User: The target is a DUF2922 domain-containing protein from Bacillaceae: MKTLELTFNAQAGPARILIRYPKEPVDPVQVKTVMNQLVAANVFMTGNGELVSPKSARIIDRETQDIQLP

The starting design is an 81-residue minibinder: EEAAEFAGLSPAEKRRLTRRRIRLLVAALDHLVEPPGGGPMTFRDFYDHAESLRKNDGSGLLPSTLVEAKKTVAEEDAANQ

Co-folded model of the target and the binder:
């Protein structure tokens, strides 16, 4: 399962928002534009305060395999 | 800081501002997200994401935004009937 991790500078440190079902291919310009819009919307409070600016973004691709127990 | 932005606004004005912010945010996230059902990102998708943040580290939507988010879901459900 792929997740888009958006990392922001918040008032007291970094803050991360994980978004499921990212569109691919990822457009870096669109990602930064959306991150700026998230900052402007100011609807999140994180452990480090409000979002201030974009910092980084990445795709996290996690796969799991169930282990069937006897 | 949500309270600071809402200073001097009537209850109706606060609801309108919060709903406008939510619509802009959903529209912005729709550029990055392809929900499993297809189509545009819904407010339910946004609400589910916000609840995931809260469970993970105590982050989340501001309380007044959460109230308006729930009302927006009910409005969307009614419009889709």
């Amino acid at each position: 399962m792929k997740t888009l991790e958006l990392t922001f500078n918040a008032q007291a440190g970094p803050a991360r928002i994980l978004i499921r079902y990212p569109k691919e291919p990822v457009d870096p310009v669109q990602v930064k534009t959306v991150m700026n819009q998230l900052v402007a919307a100011n609807v999140f409070m994180t452990g480090n305060g409000e979002l201030v600016s974009p910092k980084s973004a990445r795709i996290i691709d996690r796969e799991t395999q169930d282990i069937q127990l006897p | 800081e949500e309270a600071a932005e809402f200073a001097g606004l009537s209850p109706a004005e606060k609801r309108r501002l919060t709903r406008r912010r939510i619509r802009l945010l959903v529209a912005a996230l729709d550029h990055l997200v392809e929900p499993p059902g297809g189509g545009p990102m819904t407010f339910r998708d946004f609400y589910d994401h916000a609840e995931s943040l809260r469970k993970n580290d105590g982050s989340g939507l501001l309380p007044s935004t959460l109230v308006e988010a729930k009302k927006t879901v009910a409005e969307e459900d009614a419009a889709n009937q």

Where do they meet?

Reply: Binder helix 2 lies against target Val34, Leu38 and Val43, and helix 3 covers target Ile17, Ile19 and Phe44. The following loop forms backbone hydrogen bonds with target Val43 and Met45. All structures and outcomes here are computed, so they are plausible estimates rather than measurements. Each candidate makes substitutions in the incumbent, the best binder so far, and is compared with it.

User: Loop residues Glu34 and Gly60 make backbone bonds to target Tyr21 and Met45, respectively. Is Glu34→Val with Gly60→Arg a gain or a loss?

Reply: Seemingly neither; the prediction is a wash, so the starting design stays. Val34 adds contact with target Lys23. Both bonds survive, probably because they need no particular side chain.

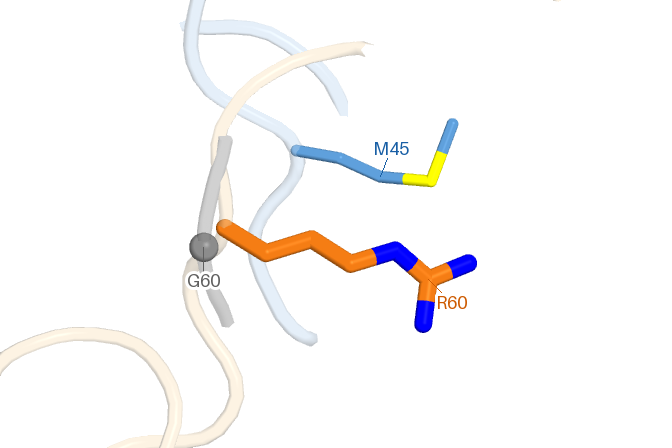
Gly60→Arg beside target Met45, with the old side chain gray, the new one orange and the target blue. These views use one predicted model apiece and draw its polar contacts as dashes; some don't hold up in repeat predictions, and the text doesn't count them.

User: Does Gly60→Arg alone, at that bond to target Met45, make a weaker binder?

Reply: Not weaker, just equivalent in the prediction, and it is not kept. Arginine preserves the bond and rests against target Met45, to no evident benefit.

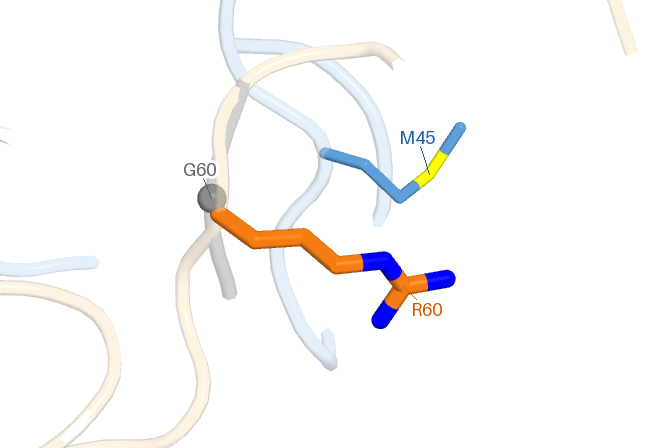
Gly60→Arg beside target Met45.

User: Leu25 in helix 2 touches target Leu38 and Val43. Is the binder improved by Leu25→Ala?

Reply: It appears so in the prediction, and this becomes the incumbent. Ala25 reaches only target Val43, but binder His31 and Leu62 gain contact with target Val34 and Phe44, respectively. A smaller side chain may let the surrounding surfaces settle together.

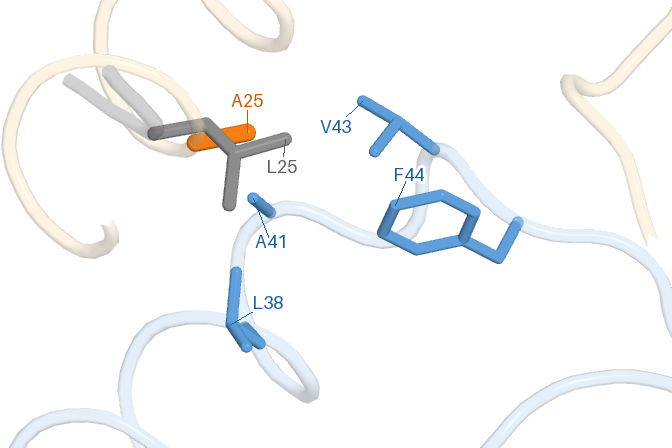
Leu25→Ala near target Leu38, Ala41, Val43 and Phe44.

User: Glu1, at the binder's tip, has no stable contact. Is Glu1→Ser likely to strengthen binding?

Reply: Yes, that is expected, and it is kept. Ser1 only grazes target Asn42 and Glu50, while binder Glu2 gains a backbone hydrogen bond to that glutamate. Removing a negative charge nearby may ease repulsion.

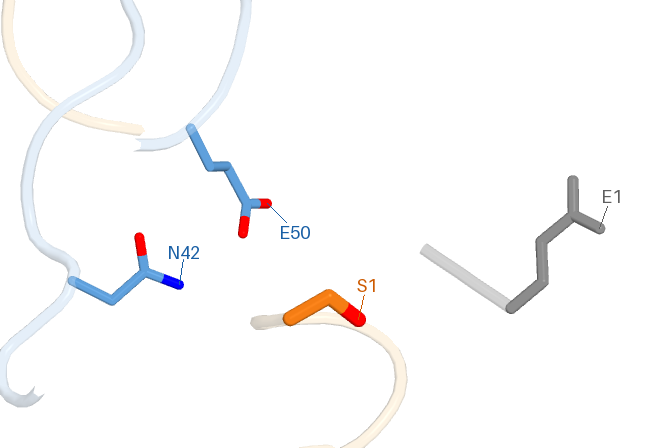
Glu1→Ser near target Asn42 and Glu50, with the old binder overlaid on the new pose.

User: In the loops, Pro36 touches target Tyr21, and Leu61 touches target Val43 and Phe44. Is Pro36→Glu with Leu61→Pro a gain or a loss?

Reply: A predicted loss, so the incumbent stands. Glu36 finds no lasting partner, and Pro61 merely brushes the target. Lost hydrophobic packing at either position could be responsible.

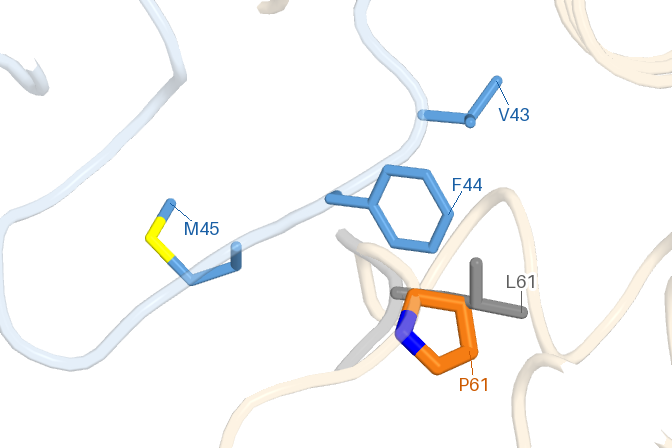
Leu61→Pro near target Val43, Phe44 and Met45.

User: Loop residue Leu62 contacts target Asn42 through Met45, plus Glu50, and bonds to the Val43 backbone. Does Leu62→Tyr weaken the binder?

Reply: Yes, it is modelled as weaker and is dropped. Tyrosine hydrogen-bonds to target Asn42 and Glu50 but loses the backbone bond and the packing against target Val43 and Phe44. The ring probably fits this spot poorly.

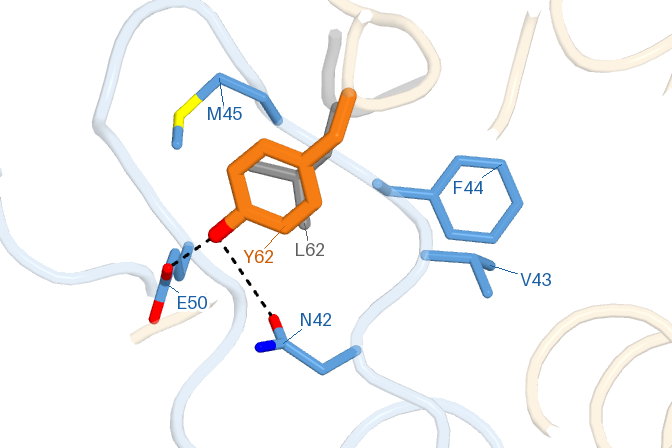
Leu62→Tyr among target Asn42, Val43, Phe44, Met45 and Glu50.

User: Glu2 in helix 1 bonds to target Glu50, and Leu53 in helix 3 touches target Ile17 and Phe44. Is the binder improved by Glu2→Phe with Leu53→Met?

Reply: It appears not; predicted binding worsens, and neither is kept. Met53 retains leucine's partners, while Phe2 trades the bond for contact with target Asn42, which binder Leu62 loses. That suggests trouble at position 2, though neither substitution is isolated.

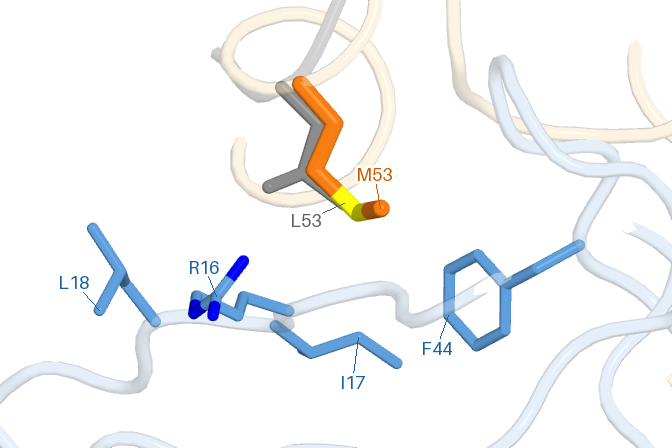
Leu53→Met near target Ile17 and Phe44.

User: His49 in helix 3 touches target Ile19 and bonds to the backbone of target Leu18. Is His49→Phe likely to strengthen binding?

Reply: Yes, by a large predicted margin, giving a new incumbent. Phe49 lies against target Ile17, Ile19 and Phe44. A nonpolar ring presumably suits this greasy patch well enough to outweigh the lost bond. Binder Asp30 also gains a salt bridge to target Lys23.

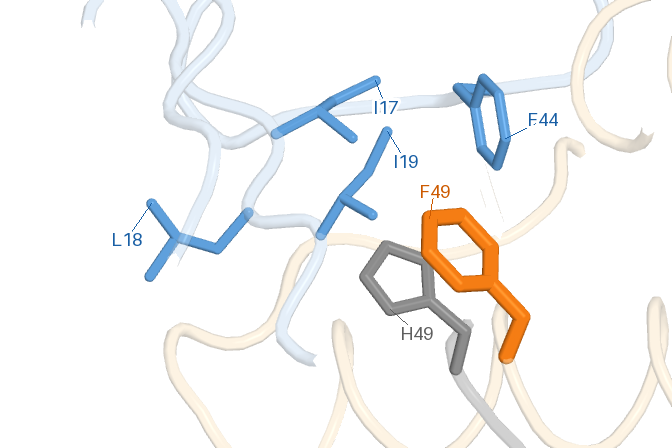
His49→Phe among target Ile17, Leu18, Ile19 and Phe44.

User: Arg21 in helix 2 rests on target Ala41. Is Arg21→Phe a gain or a loss?

Reply: Seemingly a large loss in computed binding, so arginine stays. Phe21 still touches target Ala41, and binder His31 loses a hydrogen bond to target Gln30. These contacts hardly explain so large a drop.

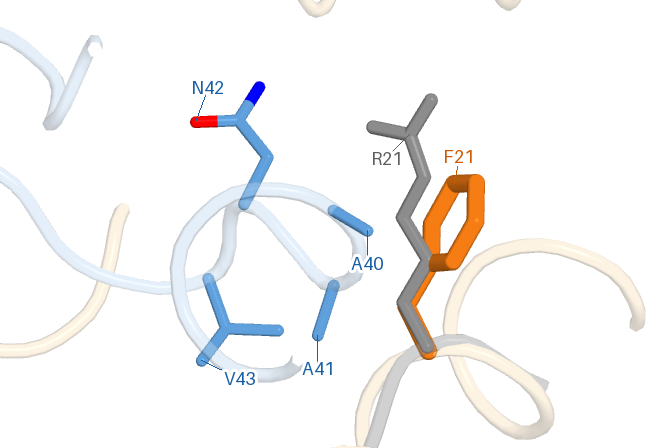
Arg21→Phe near target Ala40, Ala41, Asn42 and Val43.

User: Does Leu62→Val, where leucine spans target Asn42 through Met45 and Glu50, make a weaker binder?

Reply: Yes, far weaker by prediction, and it is discarded. Valine keeps the backbone bond but misses target Asn42 and Glu50, and binder Glu2 loses its bond. The shorter side chain probably lacks the reach.

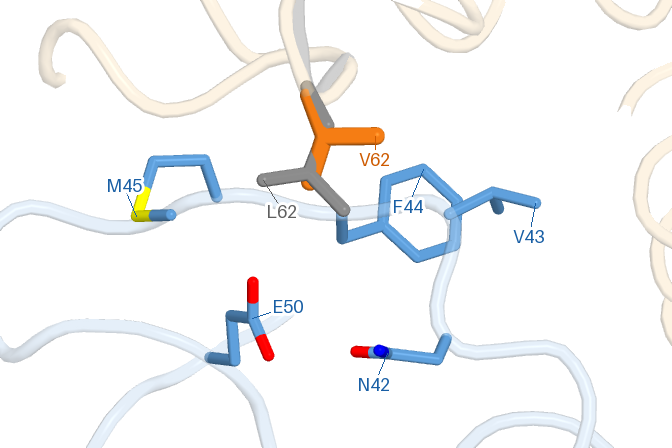
Leu62→Val among target Asn42, Val43, Phe44, Met45 and Glu50.

User: Leu32 in helix 2 nestles among target Leu4, Ile19, Val31 and Val34, with a backbone bond to target Lys23. Is the binder improved by Leu32→Gly?

Reply: It appears not; modelled binding worsens sharply, and the incumbent holds. The candidate cannot be placed reliably on the target. Glycine likely empties a hydrophobic pocket and may loosen the helix.

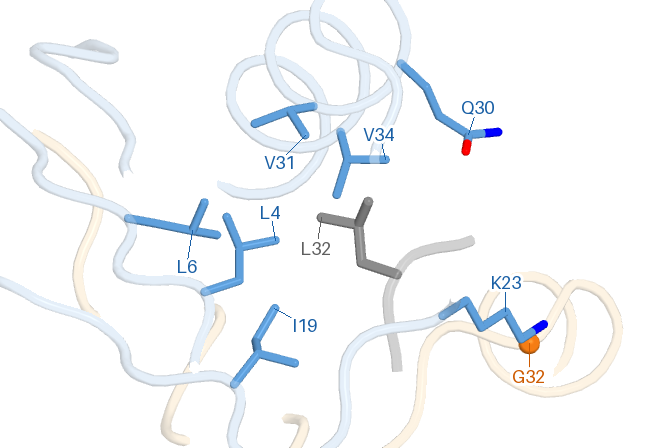
Leu32→Gly overlaid on the earlier pose, near target Leu4, Ile19, Val31 and Val34.

User: Leu53 sits against target Ile17 and Phe44. Is Leu53→Tyr likely to strengthen binding?

Reply: No, it is predicted to be neutral, so leucine remains. Tyrosine keeps target Ile17 and exchanges target Phe44 for Leu18, apparently an even trade.

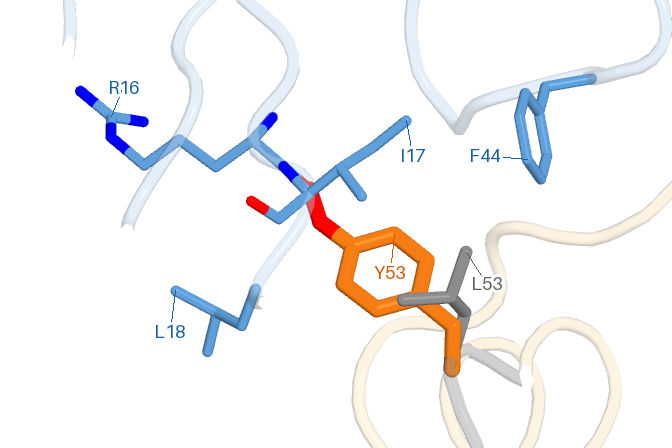
Leu53→Tyr near target Ile17, Leu18 and Phe44.

User: Ile22 in helix 2 skims target Val43, which Leu62 also contacts. Is Ile22→Met with Leu62→Val a gain or a loss?

Reply: A large predicted loss, so neither is adopted. Met22 remains peripheral, and Val62 again misses target Asn42 and Glu50. Given its effect alone, valine probably accounts for the result.

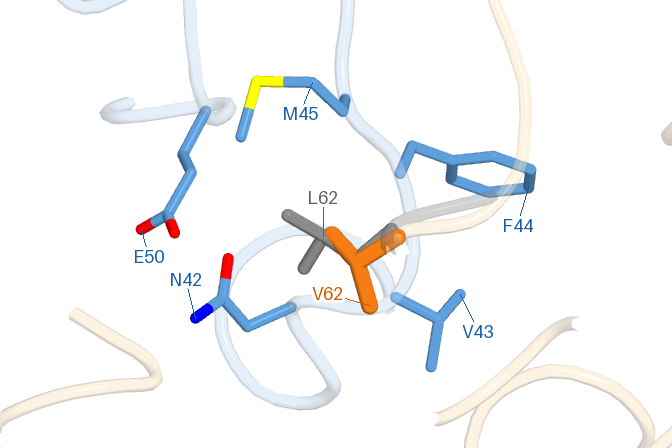
Leu62→Val near target Asn42, Val43, Met45 and Glu50.

User: Asp30 in helix 2 holds target Lys23 by a backbone bond and a salt bridge. Does Asp30→Pro weaken the binder?

Reply: Not weaker, just equivalent as modelled, and aspartate stays. Proline keeps the backbone bond. Binder Glu34 leaves target Tyr21 and takes over the salt bridge, which may compensate.

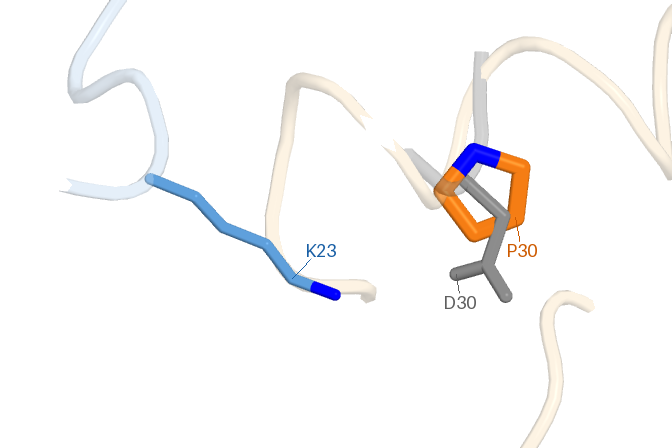
Asp30→Pro beside target Lys23.

User: Gly60 pairs with the backbone of target Met45. Is the binder improved by Gly60→Leu?

Reply: It appears not; predicted binding is much worse, so glycine remains. The bond persists, but packing is lost elsewhere, including binder Phe49 on target Phe44 and binder Ser59 on target Thr46. Since arginine is tolerated, size alone is no explanation; leucine's branched shape might shift the loop.

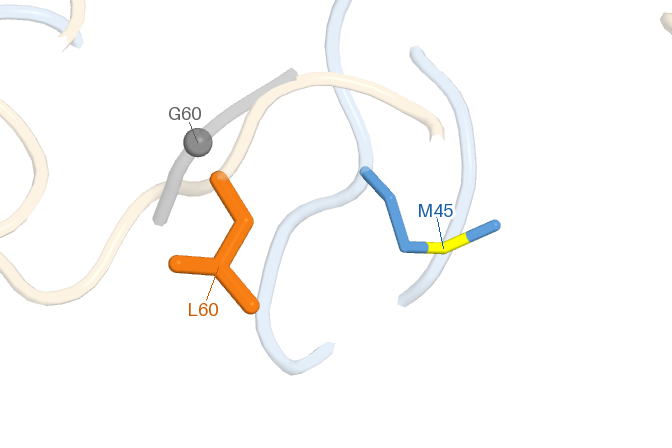
Gly60→Leu beside target Met45.

User: Phe49 covers target Ile17, Ile19 and Phe44, and Leu62 covers the loop around target Val43. Is Phe49→Asp with Leu62→Ala likely to strengthen binding?

Reply: No, it is expected to weaken binding greatly and is set aside. Asp49 gains a salt bridge to target Arg20 but leaves target Ile17 and Phe44, while Ala62 keeps only its backbone bond. The charge pair apparently cannot replace the packing lost across both positions.

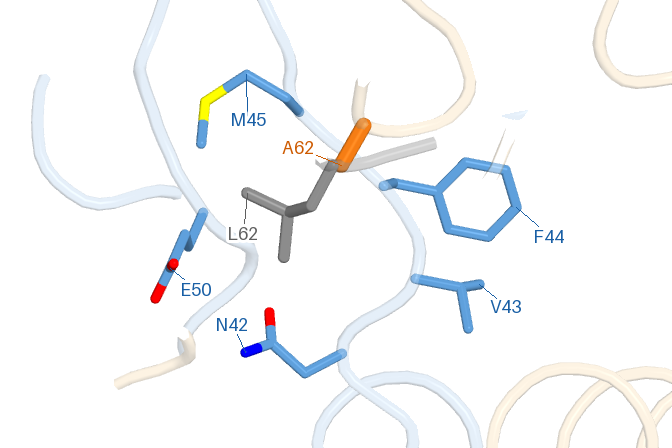
Leu62→Ala among target Asn42, Val43, Phe44, Met45 and Glu50.

User: Leu32 occupies the pocket by target Leu4 and Val31, and loop residue Ser59 touches target Thr46. Is Leu32→Phe with Ser59→Val a gain or a loss?

Reply: Seemingly a gain in predicted binding, and both join the incumbent. Phe32 keeps leucine's partners and adds target Val26 and Gln30, Val59 meets target Phe44, and binder Asp57 forms a salt bridge with target Arg20. Fuller hydrophobic coverage may explain it, but neither substitution can be credited alone.

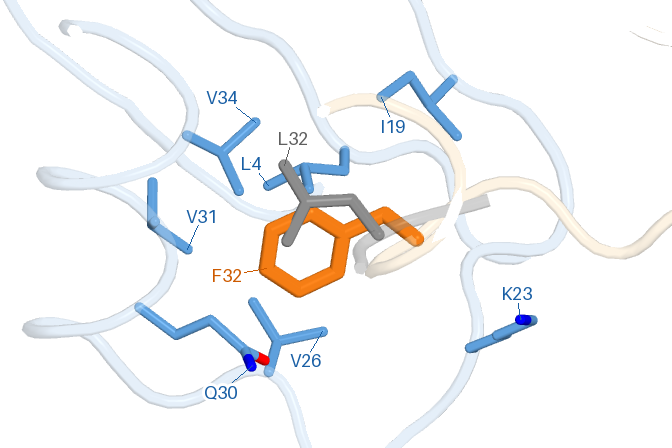
Leu32→Phe among target Leu4, Ile19, Val26, Gln30, Val31 and Val34.

User: Phe46 in helix 3 touches target Val43. Does Phe46→Met make a weaker binder?

Reply: Not weaker, about equal by prediction, and it is not kept. Methionine makes no consistent contact, while binder Val59 picks up target Thr46. The ring's contribution may be minor.

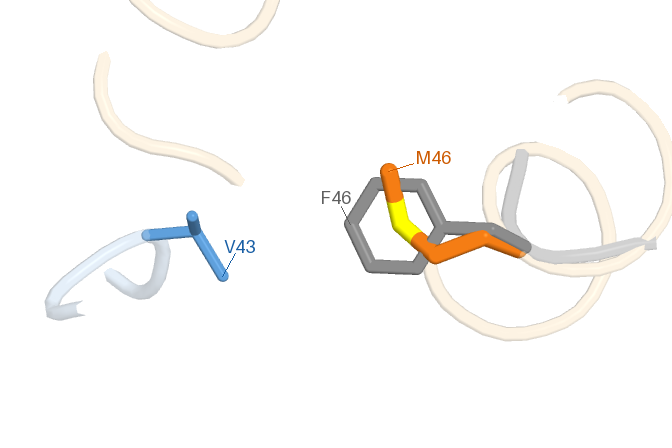
Phe46→Met near target Val43.

User: Ser1 grazes target Gln11, Asn42 and Glu50, and Leu24 in helix 2 grazes target Ala41. Is the binder improved by Ser1→Asn with Leu24→Met?

Reply: It appears not; computed binding hardly changes, and the incumbent stands. Asn1 stays marginal, while Met24 settles against target Ala40 and Ala41, perhaps burying too little surface to matter.

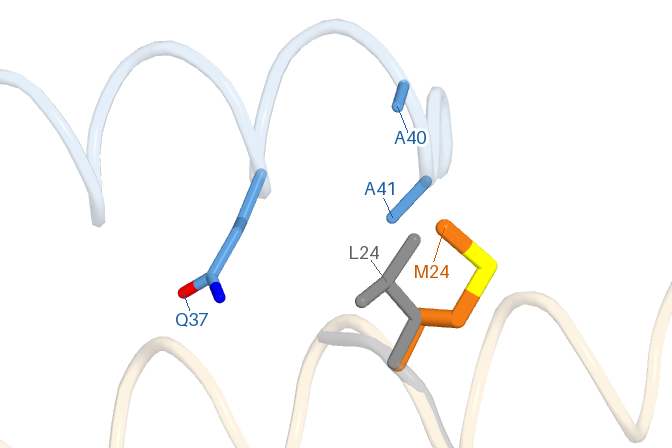
Leu24→Met near target Gln37, Ala40 and Ala41.

User: Which design is best overall?

Reply: The one carrying Glu1→Ser, Leu25→Ala, Leu32→Phe, His49→Phe and Ser59→Val. It has a confidently modelled interface and is predicted to bind far better than the start.

Its sequence is: SEAAEFAGLSPAEKRRLTRRRIRLAVAALDHFVEPPGGGPMTFRDFYDFAESLRKNDGVGLLPSTLVEAKKTVAEEDAANQ

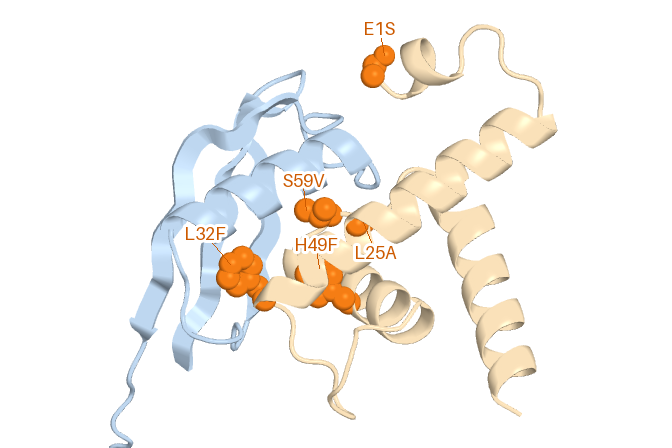
The whole complex, with the target pale blue, the binder pale orange and side chains that differ from the start as orange spheres.

User: What does this target want from a binder?

Reply: The predictions favor well-fitted hydrophobic side chains at three binder positions. Position 32 suits leucine or, alongside Val59, phenylalanine, filling the pocket of target Leu4, Ile19, Val31 and Val34. Position 49 suits phenylalanine over target Ile19. Position 62 suits leucine, which reaches target Asn42 and Glu50 while keeping the backbone bond to target Val43.

Elsewhere on the binder, they favor a small Ala25, an uncharged residue at position 1 and retaining Arg21. They disfavor glycine at 32, valine or tyrosine at 62, leucine at 60 and the pairing of Glu36 with Pro61. Candidates that gain polar bonds while giving up central hydrophobic packing are predicted to fare worse.